The binder, a nanobody, covers a patch of helix, strand and loop on an aconitase X swivel domain-containing protein from Phyllobacteriaceae. The patch mixes charged side chains, nonpolar ones and exposed backbone.

Target sequence: MTPSDVRTTGVDVLVPGQCCGKPMQIEPLSFWGGFDSSDGRVIDRFHPAHTISLTGHILFMAHARGSSSGASVLAEAIRLRTAPAAFCLLQRDAIIAIGAMVAQRLYALPCPVLVFRDADRWSDLATQNRLRIDATPDGVDIEA

Starting nanobody: EVQLVESGGGLVQAGGSLRLSCVASGIDISRYSVAWYRQPPGNERDWVATIWQDLARPADSVKGRFTVSRDNAKNTLYLQMNSLEPEDTATYYCWDHFNNIWGQGTLVTVSS

Structure prediction before any mutation:
Amino acid sequence: MTPSDVRTTGVDVLVPGQCCGKPMQIEPLSFWGGFDSSDGRVIDRFHPAHTISLTGHILFMAHARGSSSGASVLAEAIRLRTAPAAFCLLQRDAIIAIGAMVAQRLYALPCPVLVFRDADRWSDLATQNRLRIDATPDGVDIEA
Amino acid sequence: EVQLVESGGGLVQAGGSLRLSCVASGIDISRYSVAWYRQPPGNERDWVATIWQDLARPADSVKGRFTVSRDNAKNTLYLQMNSLEPEDTATYYCWDHFNNIWGQGTLVTVSS
């Protein structure tokens, strides 16, 4: 067991929360039309992760695709416990953030949303076997 | 090591009440999201209620009848179940969202 760097500068916390999970890196996905909230699977037939379950994973995705309706899909998935445990992005995304914040307020279920400014750090974390995220409005601790 | 141990289940008649407890060790439940789920016989595990920080949220199906609470000094999560119905028959589990750890469950049987 090797300690990881837990004090990561250059990471913005869009939505605070605490979780753990296995990281999974995917190509950008639209939650509207590309994700099934009922079972947590990618349903976009042209997406490389088609049929893969995102449930419980810490999702590494450079950015999201698609329309504003993705927020409601994500919030429903969080309610159903089929959503990713967290989002690690390279670009700010209001749709993902709103979906996660709504679910927190309605269901008391955290789903932290982070934005990394350092793509190398982001890529390295995506390869770990498991991550623990403890994000507050002031910053984040990430442990592998 | 995080451990969650549920207790308080049993047989109760419809309309009755029951209080479940989940004692946690290895995690401070005052900081993290902890929840009650239930698995009716032959069915999938369903969300019942969650408490996180100052938020307590029951599922729509039990709203007004079930109340989730905790005692931080005892590191214990509670589920107060009132006006029980036979449909509430299930094994009840507590769940630690942060570590993705479940308890072993406690059986609640509601007889008509």
């Amino acid at each position: 067991m090797t300690p990881s760097d837990v004090r990561t500068t250059g990471v913005d916390v869009l939505v605070p929360g605490q979780c753990c999970g296995k990281p999974m890196q995917i190509e950008p996905l639209s939650f509207w039309g590309g994700f099934d909230s009922s079972d947590g699977r990618v349903i976009d037939r042209f997406h490389p992760a088609h049929t893969i379950s995102l449930t419980g994973h810490i999702l590494f995705m450079a950015h999201a695709r698609g329309s504003s309706s993705g927020a409601s899909v994500l919030a429903e998935a969080i309610r159903l416990r089929t959503a990713p445990a967290a989002f690690c992005l390279l670009q700010r995304d209001a749709i993902i953030a709103i979906g996660a914040m709504v679910a927190q307020r309605l269901y008391a279920l955290p789903c932290p949303v982070l934005v990394f400014r350092d793509a190398d750090r982001w890529s390295d974390l995506a390869t770990q076997n498991r991550l623990r995220i403890d994000a507050t409005p002031d910053g984040v601790d990430i442990e592998a | 090591e995080v451990q969650l141990v549920e207790s308080g289940g049993g047989l109760v008649q419809a309309g009755g009440s029951l209080r479940l407890s989940c004692v946690a060790s290895g995690i401070d439940i005052s900081r993290y999201s902890v929840a009650w789920y239930r698995q009716p016989p032959g069915n999938e595990r369903d969300w019942v209620a969650t408490i996180w920080q100052d938020l307590a949220r029951p599922a729509d199906s039990v709203k007004g009848r079930f109340t989730v609470s905790r005692d931080n000094a005892k590191n214990t999560l509670y589920l107060q179940m009132n006006s029980l119905e036979p449909e509430d028959t299930a094994t009840y589990y507590c769940w630690d969202h942060f570590n993705n750890i479940w308890g072993q469950g406690t059986l609640v049987t509601v007889s008509s």

Plausible as they may look, all the structures and binding effects here are computed, not measured. Numbering runs sequentially along each chain, not by an antibody scheme. Each mutant is built on and compared with the best design so far, called the reference.

Problem: What does Y32P/L55H do to the starting design?

Solution: It scores far below it, with no reliable pose. In the reference, CDR1's Tyr32 rests on target Gln18 and CDR2's Leu55 on target Ala108. Proline may distort the loop, or histidine may suit the nonpolar contact poorly. Both are discarded.

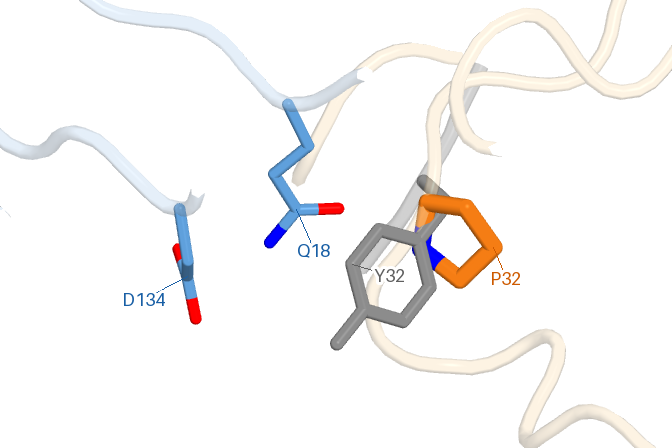
Y32P near target Gln18 and Asp134, with the old side chain gray, the new one orange and target residues blue. Here and below, any dashes link polar atoms that lie close in one sampled model; the text goes by what most predictions agree on, which may be fewer bonds.

Problem: How does R57M/N99V compare?

Solution: This mutant falls far below the reference and cannot be placed with confidence. Arg57 in CDR2 hydrogen-bonds to the target backbone at Arg105 and Leu106, and Asn99 in CDR3 to target Arg132. Neither new side chain can form such bonds, though either replacement could be responsible.

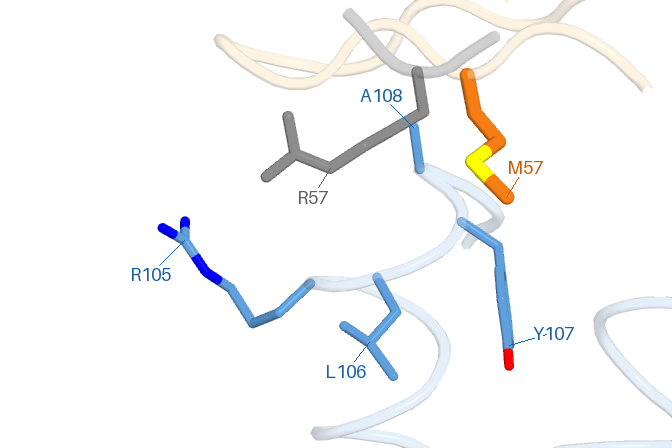
R57M beside target Arg105, Leu106, Tyr107 and Ala108.

Problem: What comes of T50M/F98Y?

Solution: It scores about level with the reference, which stays. Met50 in CDR2 lies against target Ala108 and Leu109, as threonine does. Tyr98 in CDR3 keeps phenylalanine's contacts with target Gln18 and Cys19 but loses Arg132. Largely preserved packing may explain the tie.

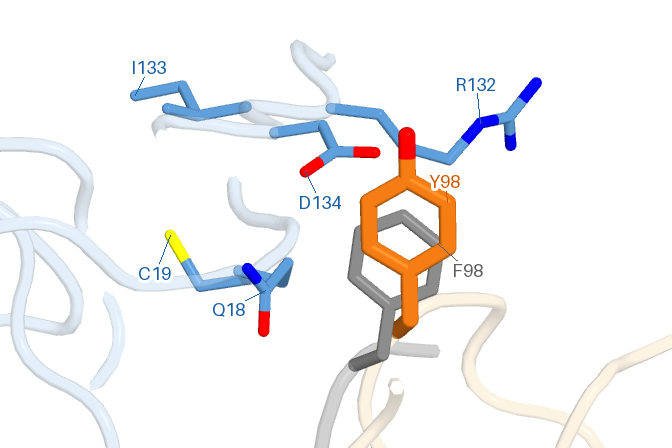
F98Y near target Gln18, Cys19 and Arg132.

Problem: Where does S33N/R57S/F98Y land?

Solution: Far below the reference, without a dependable pose. Ser33 in CDR1 hydrogen-bonds to the backbone of target Ala108 and touches Pro110. Asparagine may crowd that spot, while serine lacks Arg57's reach. Tyr98, tolerated in the previous mutant, is a less likely cause.

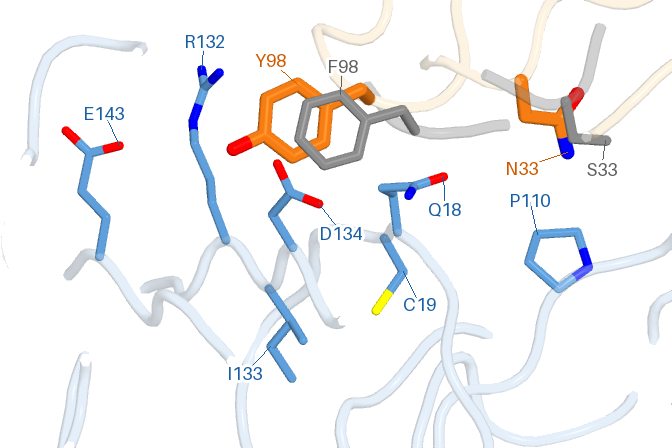
F98Y and S33N with target Gln18, Cys19, Pro110 and Arg132.

Problem: What is the effect of S33L/T50W?

Solution: The pair scores far below the reference, and its placement is uncertain. Binder Ser33 and Thr50 both face the target loop from Ala108 to Pro110. Enlarging both plausibly leaves that loop too little room.

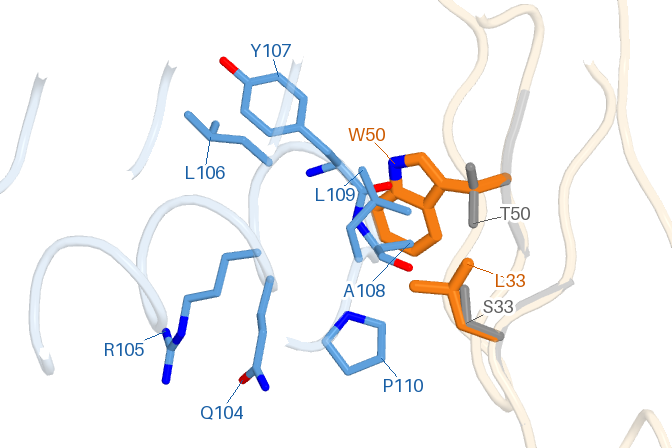
T50W and S33L, laid onto the earlier design's pose, beside target Tyr107 through Pro110.

Problem: How does L55R/F98L fare?

Solution: It too ends far below the reference, with no convincing pose. Arginine puts a charge where binder Leu55 meets target Ala108, and leucine removes the ring lying on target Gln18, Cys19 and Arg132. Their effects cannot be separated.

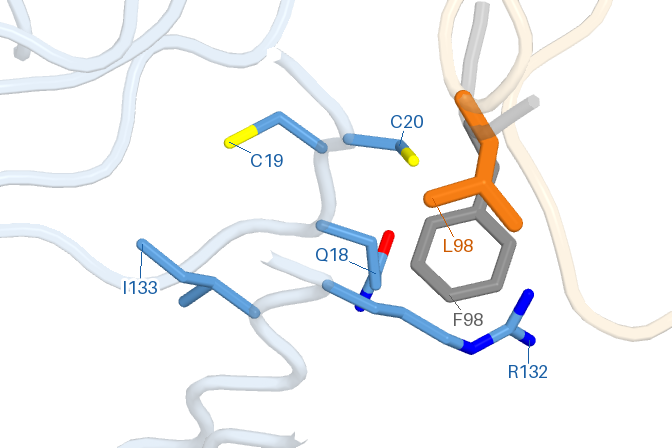
F98L near target Gln18, Cys19, Cys20 and Arg132.

Problem: What happens with V34M/T50S/H97N?

Solution: This mutant scores above the reference and takes its place. Ser50 still touches target Ala108 and Leu109 and adds a hydrogen bond to the Tyr107 backbone. In CDR3, Asn97 gives up histidine's bond to the target Pro110 backbone and only grazes Gln18 and Pro110. Position 34 in CDR1 makes no lasting contact before or after.

Elsewhere, framework Trp47 gains contact with target Arg79, while binder Arg57 comes near the like-charged target Arg105. The new hydrogen bond may help, but no replacement can be credited alone.

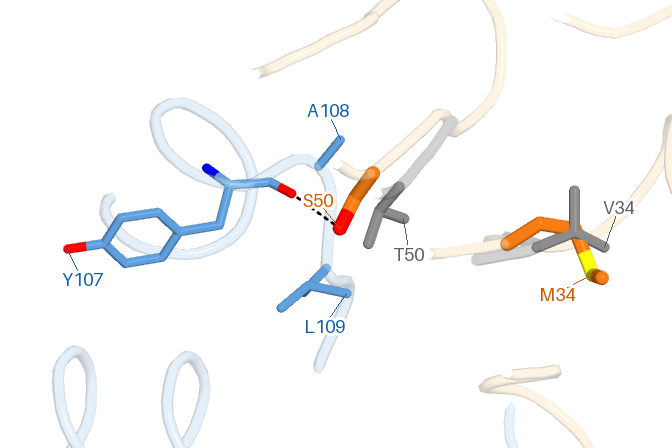
T50S and V34M with target Tyr107, Ala108 and Leu109.

Problem: How does S50I/W52T/L55Q compare?

Solution: Its score drops far below the reference, and no trustworthy pose emerges. Trp52 in CDR2 hydrogen-bonds to target Gln18 and covers Gln104, Ala108 and Pro110, a span threonine could hardly match. Isoleucine also removes Ser50's hydroxyl, and glutamine alters the side chain now resting on target Arg105. Any of these may contribute.

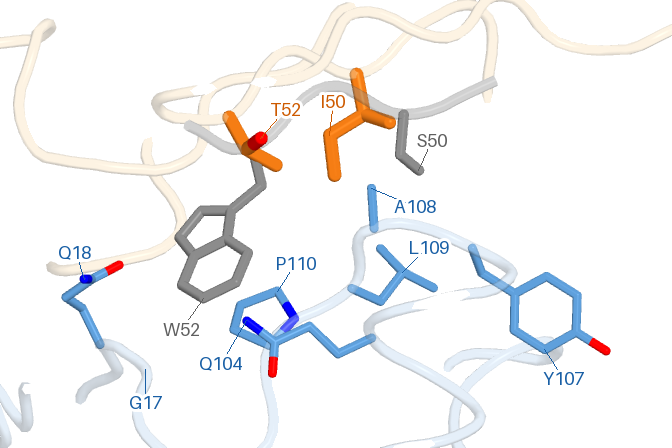
W52T and S50I among target Gln18, Gln104 and Tyr107 through Pro110.

Problem: What does F98M do alone?

Solution: It scores about even with the reference and is not kept. Like phenylalanine in this design, Met98 touches target Gln18, Cys19 and Arg132 and forms a backbone-to-backbone hydrogen bond with Cys20, although side-chain packing there is lost. A ring thus seems dispensable.

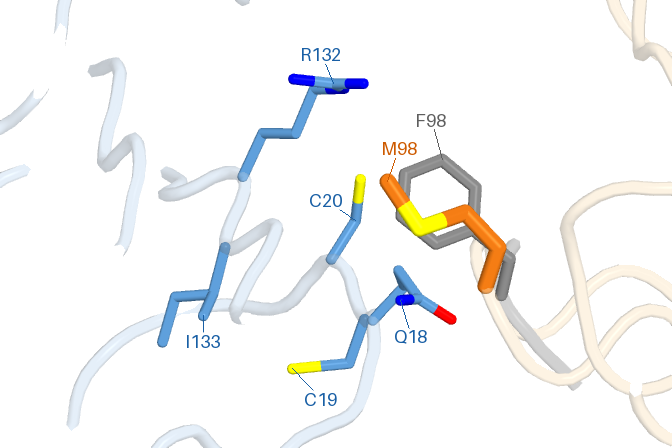
F98M beside target Gln18, Cys19, Cys20 and Arg132.

Problem: And R57S alone?

Solution: The score is essentially unchanged, so Arg57 stays. Serine bonds to the target backbone at Leu106 instead of Arg105, keeps packing only against Tyr107 and removes the like-charge pairing. Binder Asp60 gains a salt bridge to target Arg79, while the contacts of framework Tyr37 and Trp47 are lost or shifted. Gains and losses apparently cancel, suggesting that R57S alone may not explain the earlier triple mutant's drop.

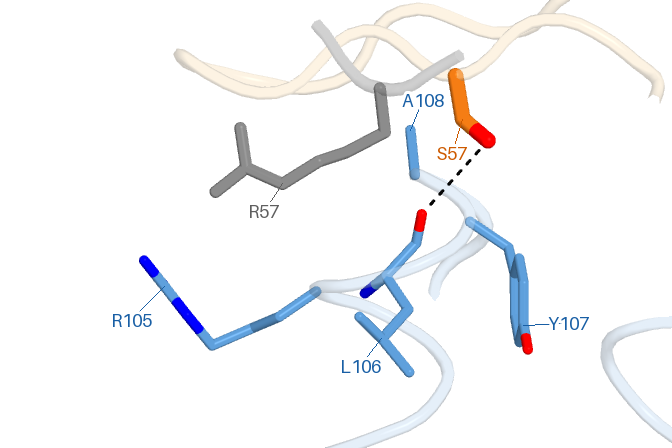
R57S beside target Arg105, Leu106, Tyr107 and Ala108.

Problem: What follows from A35Y/W95E/F98V?

Solution: It scores far below the reference and has no credible pose. Ala35 in CDR1 just brushes target Leu109, where tyrosine may not fit. Trp95 in CDR3 lies against target Arg81, and glutamate offers opposite charge but no broad ring. Valine shortens the side chain facing target Gln18 and Cys19. The cause remains unresolved.

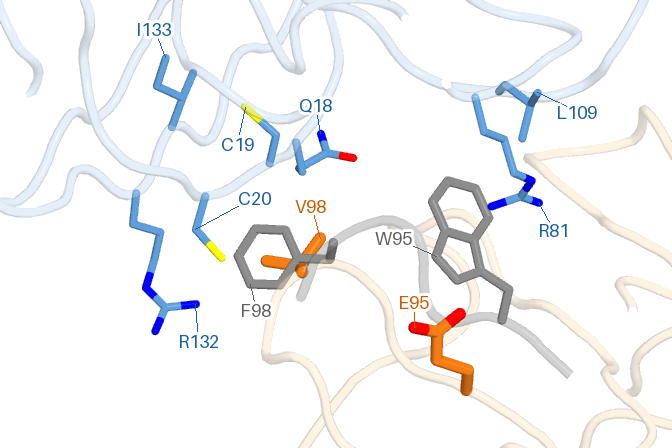
F98V and W95E with target Gln18, Cys19, Arg81, Leu109 and Arg132.

Problem: Where does W52Y stand?

Solution: Above the reference, and it is carried forward. Tyr52 retains tryptophan's hydrogen bond to target Gln18 and its packing on Gln104, Ala108 and Pro110. The smaller ring may fit more comfortably, but the unchanged contacts do not explain the gain.

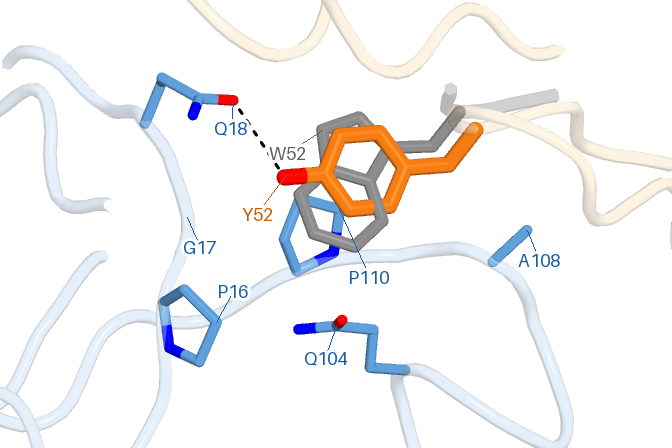
W52Y among target Gln18, Gln104, Ala108 and Pro110.

Problem: What is the effect of S33A?

Solution: It scores above the reference and is adopted. Ala33 loses the hydrogen bond to the target Ala108 backbone but still touches Pro110. Given the results with asparagine and leucine, smallness may matter more here than that bond, and a methyl group suits proline's nonpolar ring.

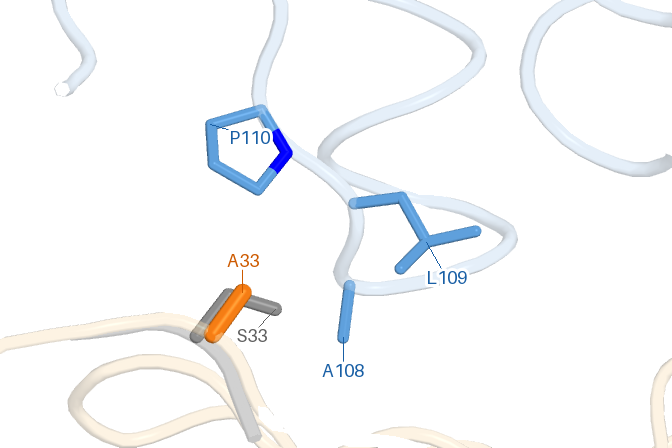
S33A beside target Ala108, Leu109 and Pro110.

Problem: How does L55Q/F98Y fare?

Solution: The pair scores above the reference and replaces it. Gln55 leaves target Arg105 and only skims Gln104 and Ala108. Tyr98 loses target Arg132 but keeps Gln18, Cys19 and Cys20, including the backbone bond. Framework Asp46 gains a salt bridge to target Arg79. That bridge may help, as may a polar residue at the lightly engaged position 55, but neither replacement is tested alone.

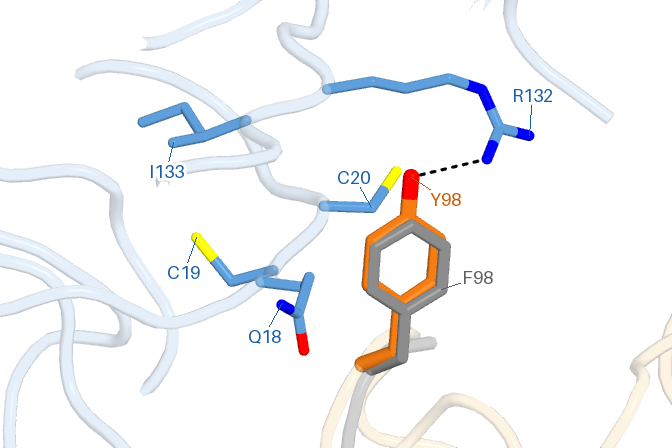
F98Y near target Gln18, Cys19, Cys20 and Arg132.

Problem: What does S50T do?

Solution: It scores far below the reference, so serine stays. Thr50 keeps the bond to the target Tyr107 backbone and the packing on Ala108 and Leu109. Binder Arg57 loses target Leu106, while binder Asn97 gains Pro110. These small shifts do not explain so large a drop. Threonine's branch may fit awkwardly, since the longer, unbranched methionine is tolerated in an earlier background.

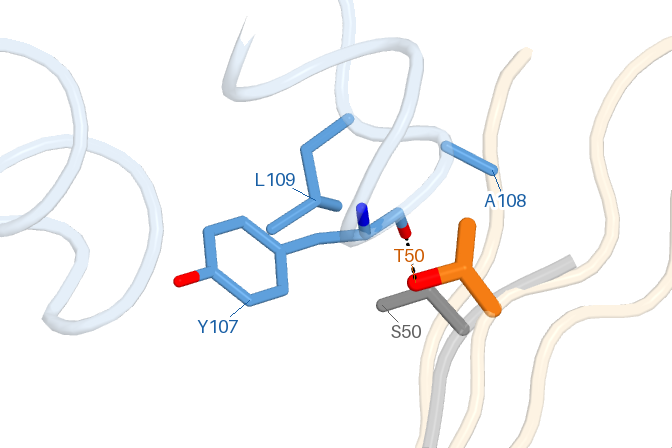
S50T beside target Tyr107, Ala108 and Leu109.

The best design carries S33A/V34M/T50S/W52Y/L55Q/H97N/F98Y. It scores far above the start, with a confidently predicted interface.

Final nanobody: EVQLVESGGGLVQAGGSLRLSCVASGIDISRYAMAWYRQPPGNERDWVASIYQDQARPADSVKGRFTVSRDNAKNTLYLQMNSLEPEDTATYYCWDNYNNIWGQGTLVTVSS

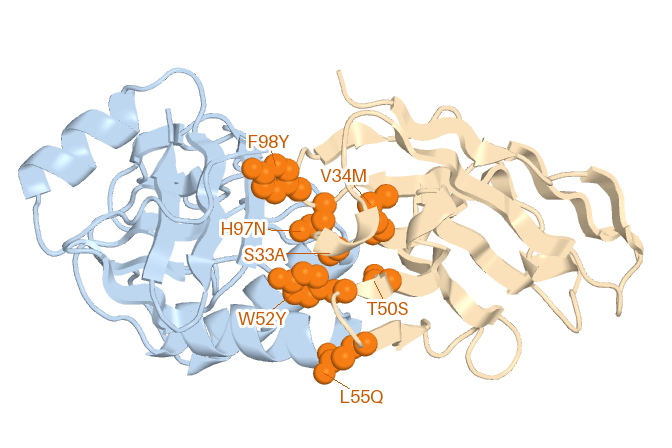
The final complex, with the target pale blue, the binder pale orange and side chains that differ from the start as orange spheres.

The predictions favor small side chains against the target's Tyr107 to Pro110 stretch: alanine at binder position 33 and serine at 50. Beside them, Tyr52 spans target Gln18 and this stretch. Position 98 needs to pack along the target's Gln18 to Cys20 strand, as tyrosine, phenylalanine and methionine all do. Position 57 bonds to the target backbone through either arginine or serine, and 55 accepts glutamine.

Around this core, the modelled interface sets binder Tyr37, Trp95 and Trp102 against target Arg81, Trp47 against Arg79 and Tyr107, and Tyr32 against Gln18. Salt bridges join binder Asp46 to target Arg79 and binder Arg31 to target Asp134.

The clearest thing to avoid is threonine at 50 in the final setting. Larger residues at 33 or 35, proline at 32, loss of the rings at 52 or 95, and leucine or valine at 98 also look unfavorable, though that evidence comes only from combined replacements.